The target was a coil-containing protein from an unclassified virus of the class Caudoviricetes, possibly just one of its domains. The site lay across several strands and their loops, mixing hydrophobic side chains with polar and positively charged ones.

Target sequence: MARTTVNTTDTYQEIAAGRCVITVIRSGRYYFNDVNLDANASLSYYKAGEQVVQTEAKPTFARGAGGTVIVDQEG

The starting binder was an 83-residue minibinder: MSEKEKKKELEKILKEMKKMGGYSKKDERIIERLLKAVENGDMKEVNRLMEKYVAPADEHDQPMPLKHEQVKDVERLLKVVKQ

Computed backbone of the complex, before any changes:
Amino acid sequence: MARTTVNTTDTYQEIAAGRCVITVIRSGRYYFNDVNLDANASLSYYKAGEQVVQTEAKPTFARGAGGTVIVDQEG
Amino acid sequence: MSEKEKKKELEKILKEMKKMGGYSKKDERIIERLLKAVENGDMKEVNRLMEKYVAPADEHDQPMPLKHEQVKDVERLLKVVKQ
């Protein structure tokens, strides 16, 4: 299991290549998706401590100005 | 975890975070208020402050990025608060 720390920005970045669990560290507005999408896609609010589980073996991209997440990727 | 053990663990983590430093002034203020709330046994205030450990959506006042070790400590806090 690989663990990384990502400080997210207002641009997309790939945070995982496969199945993962994302733990939100700073509450804020994020977009997590398995496809690198339009920079204007609507953000969703996540509370610190919330987890997003990505069960499919697909890349995950993240956008969220000023955000911070932990990514636990199965490996 | 009992409330007594929870309080003790939260105090330990927060004191370690203060000692390590490297947080923004805003984050340091939140950490100090968290420690005070934990010492007073005010878990309602602890929960309120943990929600304010937030990157605000205000693009003009974005927080400093957290370093890896700081993120680990914040994660530890979040896990204990949820117990």

Every structure and binding effect described here was computed, and none was measured. Each variant was compared with the template, meaning the best design up to that point. Swaps always refer to the binder, and target residues are identified as such.

We begin with A55D+E75K+L78A. Loop residue A55 had no steady contact. In helix 4, E75 formed a salt bridge with target R3 and lay against target I25 and I70, while L78 touched target I25 and A48. Predicted affinity was lower, and the variant could not be placed reliably. Lysine may have repelled the arginine and alanine may have left a gap, but their effects were inseparable.

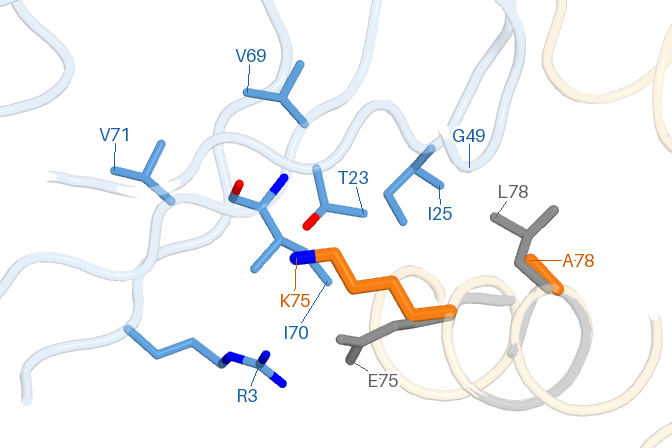
E75K and L78A on the template's pose near target R3, I25 and I70, with old side chains gray, new ones orange and target residues blue. These views use one predicted model apiece and draw its polar contacts as dashes; the text follows the consensus of the predictions, so the two can differ.

H68S+L78I changed two positions in helix 4, where H68 hydrogen-bonded to target T5 and L78 met target I25 and A48. Predicted binding was stronger, making this the template. Serine had no steady contact, isoleucine kept both of leucine's partners, and binder E51 gained a hydrogen bond to the backbone at target Y45 or through its own backbone. The histidine's bond was apparently dispensable, though neither swap could claim the gain alone.

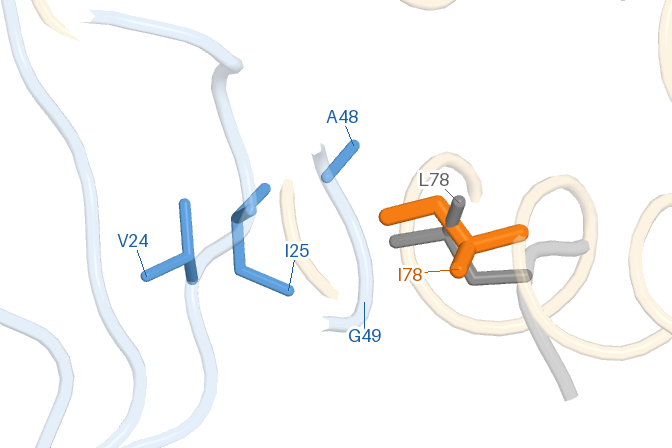
L78I beside target V24, I25, A48 and G49.

E51N+E75K replaced two glutamates. E51, in helix 3, had that bond to target Y45 and a salt bridge to target K47, while E75 paired with target R3. The variant was predicted to bind far more weakly and had no dependable pose. Giving up two attractions to positive residues, and adding a positive charge, was a plausible cause.

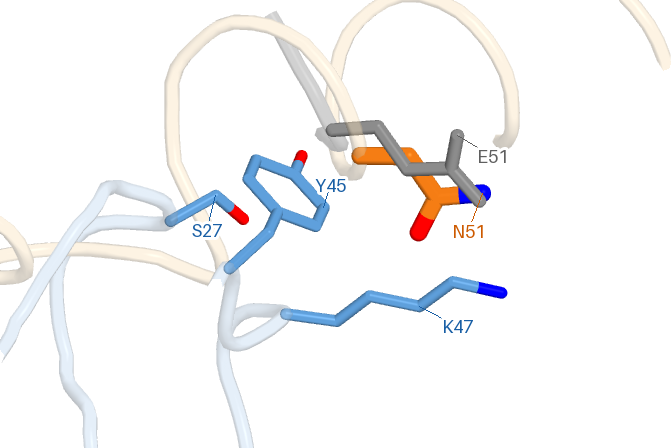
E51N on the template's pose near target S27, Y45 and K47.

In Q62F+V71P, the loop glutamine had only grazed target A65 and G66, whereas V71 in helix 4 rested on target T5, I25 and I70. Predicted affinity was much lower, with no trustworthy arrangement of the complex. Proline lacks the backbone NH that a helix uses for hydrogen bonding, so it was the likelier culprit.

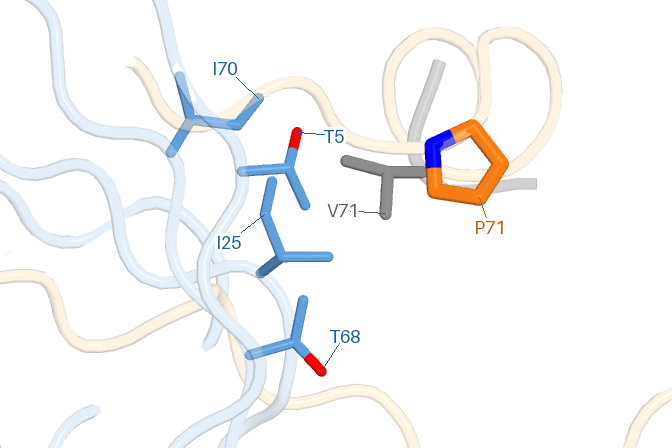
V71P on the template's pose among target T5, I25, T68 and I70.

E51N was then tried alone, at the glutamate paired with target K47. Predicted binding was essentially unchanged, and the template stayed. Asparagine lost the salt bridge but still touched target K47 and kept the backbone hydrogen bond with target Y45. That charge pair seemed optional, which pointed to E75K, alone or in combination, as the trouble in the earlier double swap.

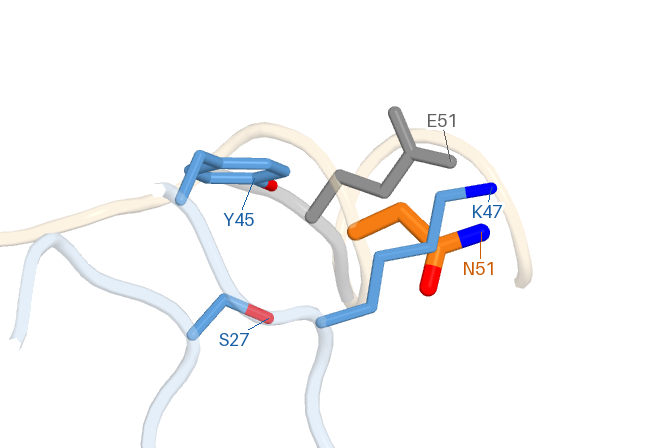
E51N beside target S27, Y45 and K47.

Next came L66Y+E75P+I78V. Loop residue L66 lay against target R26 and T68 and made a backbone hydrogen bond with target N7. E75 bridged to target R3, and I78 touched target I25 and A48. Predicted binding was far weaker, and no convincing pose emerged. Proline both removed the charge and could have distorted helix 4, although the other swaps may have contributed.

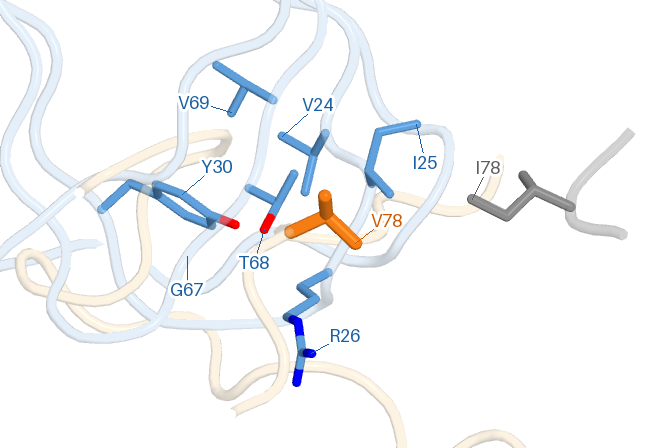
I78V on the template's pose, with target V24, I25, R26 and T68.

I78F changed only the isoleucine sitting against target I25 and A48. Predicted affinity was much lower, and the binder's placement became uncertain. This spot had accommodated leucine and isoleucine, so the rigid aromatic ring was probably too bulky or the wrong shape.

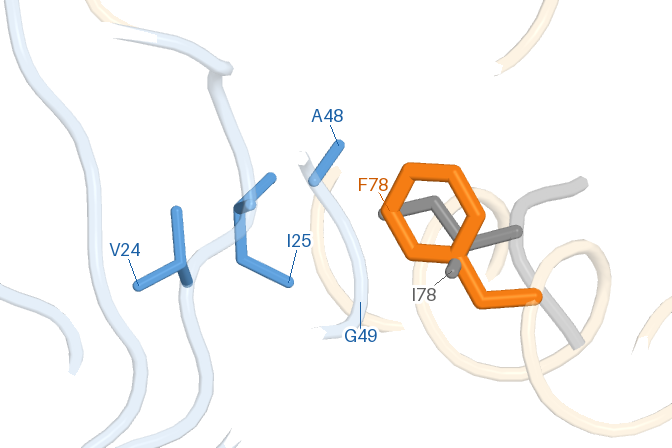
I78F near target V24, I25, A48 and G49.

V71A trimmed the valine touching target T5, I25 and I70. This variant was predicted to bind more tightly and became the template. Alanine still reached target T5 and I70. Binder Q62 gained a hydrogen bond to the backbone of target G66, while E51 lost its bond with target Y45. A small side chain that favors helices may have let helix 4 settle more comfortably.

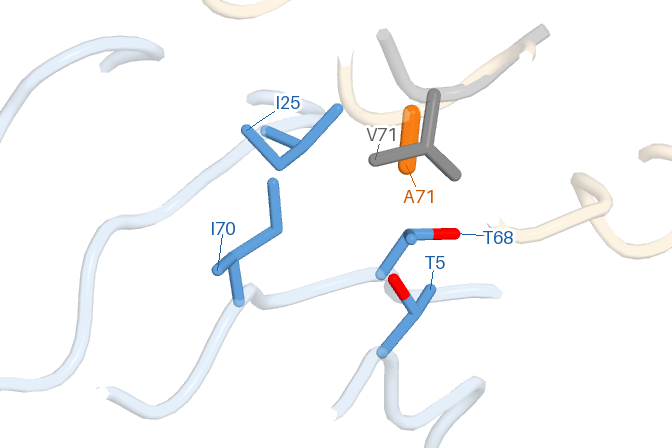
V71A among target T5, I25, T68 and I70.

Y53L altered a helix 3 tyrosine that leaned on target R26 and shared a backbone hydrogen bond with target S27. Predicted affinity was higher, and the swap was carried forward. Leucine itself made no steady contact, but its neighbors rearranged. Binder V54 now bonded to the backbone of target S27 and touched target A48, and binder P56 met target S27. Binder A55 lost its contacts with target S27 and G66, and Q62 lost its new bond. The benefit seemed to come from reseating this stretch of chain.

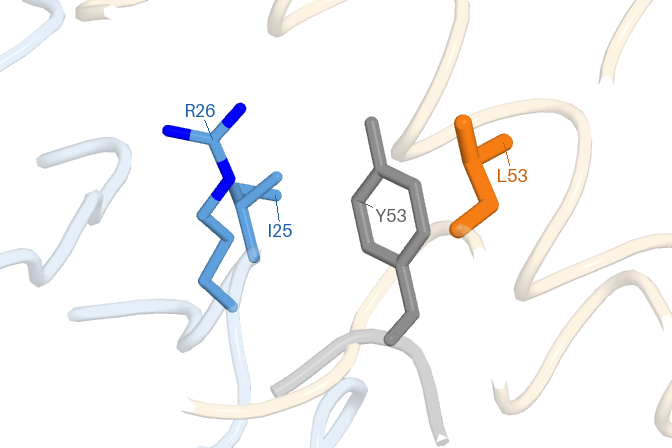
Y53L near target I25 and R26.

S68T added a methyl group to a serine that by now just brushed target T5. Predicted binding was weaker. Threonine brushed the same residue, so the contacts offered no explanation, though its branched side chain might have suited the helix less well.

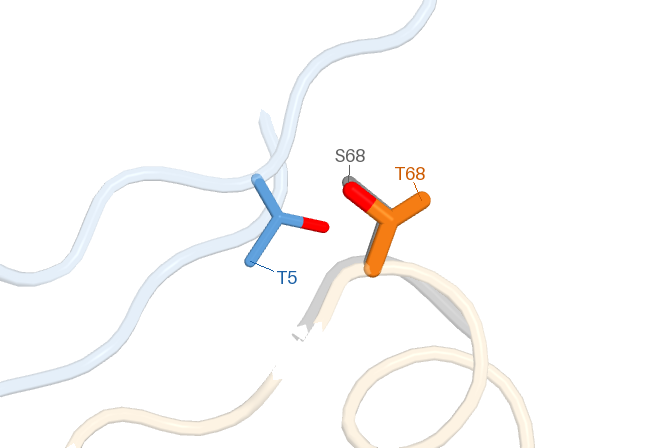
S68T beside target T5.

P63R+V74I+K82Y combined a loop swap with two in helix 4. P63 had rested on target R26 and G66, V74 touched target I25, and K82 only skimmed target A48 and G49. Predicted binding was stronger, and all three swaps entered the template. Arginine had no steady partner, isoleucine stayed on target I25, and tyrosine lightly touched target K47 and A48. Binder A57 gained a hydrogen bond between its backbone and that of target G66. A freer loop or fuller hydrophobic packing could have helped, but no swap was isolated.

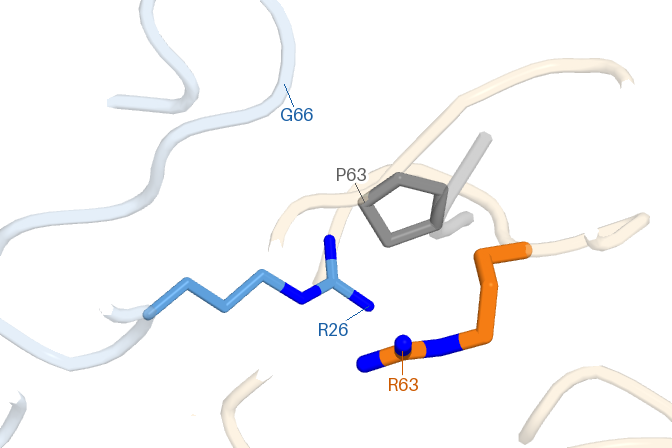
P63R near target R26 and G66.

P65A+I74A+E75W involved the loop proline lying on target N7, the isoleucine on target I25, and the glutamate paired with target R3. The result was a much lower predicted affinity, without a reliable pose. Two side chains shrank while a bulky ring replaced the salt bridge, and any of these changes could have been responsible.

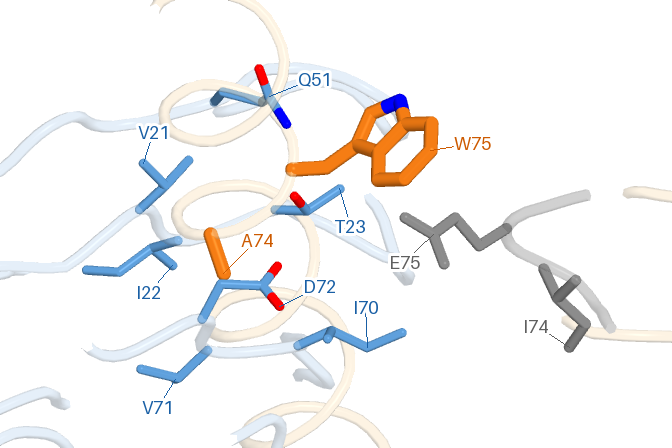
E75W and I74A on the template's pose, with target T23, I70 and V71.

A55D returned by itself, at an alanine now in faint contact with target R26 and S27. Predicted affinity stayed about level, and the swap was not kept. Aspartate touched target S27 and hydrogen-bonded to target Y45. Binder R63 bonded to the backbones of target S27 and G66, and binder S68 to target T5. However, binder P56 let go of target S27 and A57 of target G66, so gains and losses may have cancelled.

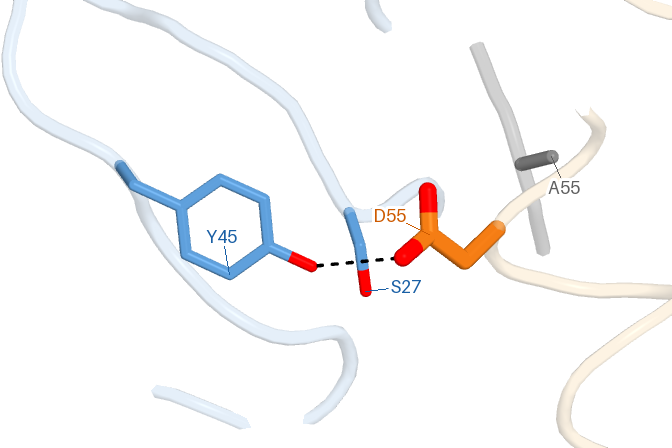
A55D beside target S27 and Y45.

V54I+A55L+P65V changed the valine that met target S27 and A48, the alanine skimming target R26 and S27, and the proline on target N7. It was predicted to bind much more weakly, and its position was unresolved. Crowding near target S27 and a loosened loop were both possible reasons.

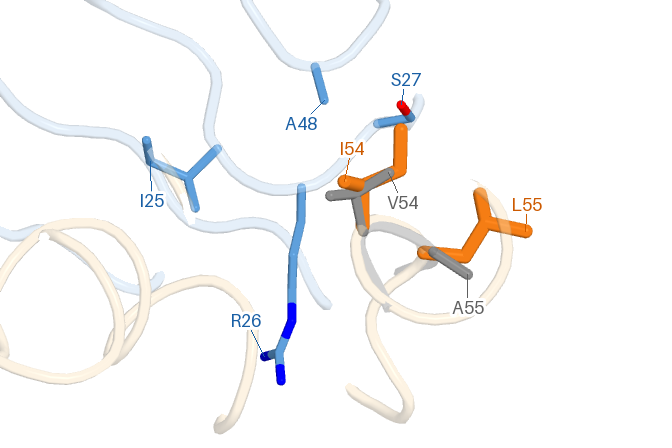
V54I and A55L on the template's pose near target I25, R26, S27 and A48.

E51Y+A55L+I78E replaced the partner of target K47, the same lightly engaged alanine, and the isoleucine on target I25 and A48. Predicted binding was far weaker, again with no credible pose. Placing a charge against a hydrophobic patch looked the most costly, though this remained an inference.

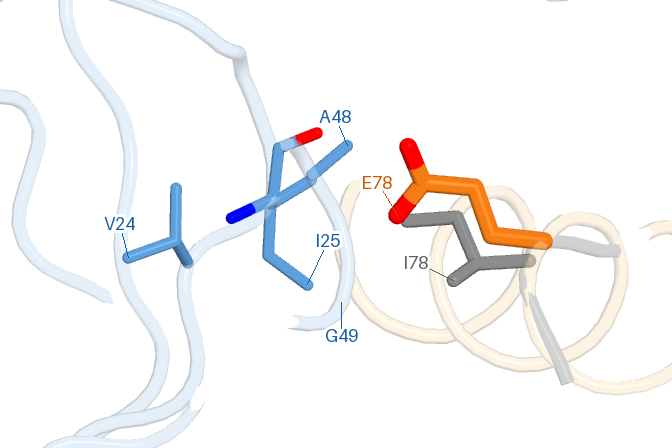
I78E on the template's pose near target V24, I25, A48 and G49.

P65N changed just the proline resting on target N7. Predicted affinity was much lower, and no pose could be trusted. Every variant lacking this proline had fared badly, suggesting that its ring held the loop in shape for the backbone hydrogen bonds on either side, from binder M64 to target R26 and from binder L66 to target N7.

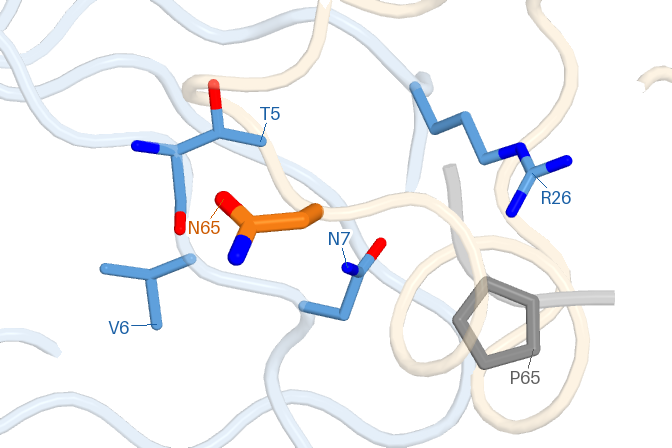
P65N on the template's pose near target T5, V6, N7 and R26.

The best design overall therefore carried Y53L+P63R+H68S+V71A+V74I+L78I+K82Y. It was predicted to bind far more tightly than the starting binder, with a confidently modelled interface.

Final sequence: MSEKEKKKELEKILKEMKKMGGYSKKDERIIERLLKAVENGDMKEVNRLMEKLVAPADEHDQRMPLKSEQAKDIERLIKVVYQ

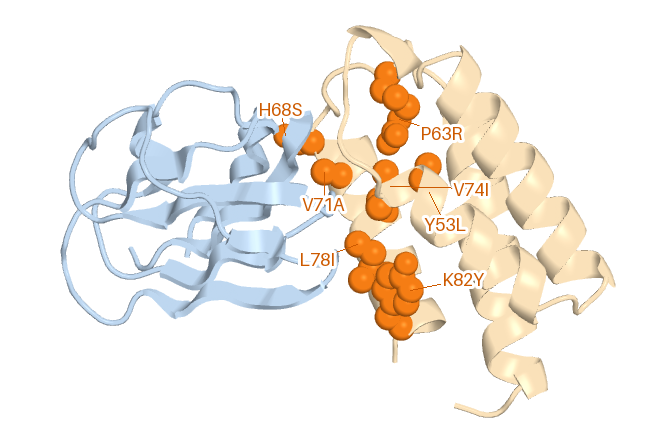
The final complex, with the target pale blue, the binder pale orange and side chains that differ from the start as orange spheres.

So what did this target want? The predictions favored aliphatic side chains on helix 4 against the patch formed by target I25, A48 and I70, with a small alanine at binder position 71 and isoleucines at 74 and 78, although both isoleucines arrived alongside other swaps. They favored glutamate at 75 facing target R3, a residue never changed alone but whose replacement always accompanied weaker predicted binding. The salt bridge from binder E51 appeared less important, and the one from binder D27 to target R26 went untested.

Along target N7, R26, S27 and G66, the predictions favored backbone hydrogen bonds from binder positions 54, 57, 64 and 66, supported by proline at 65 and by leucine rather than tyrosine at 53. They argued against losing that proline, putting phenylalanine at 78 or choosing threonine over serine at 68. Less directly, they also discouraged prolines within helix 4, a positive charge at 75 and a negative charge at 78.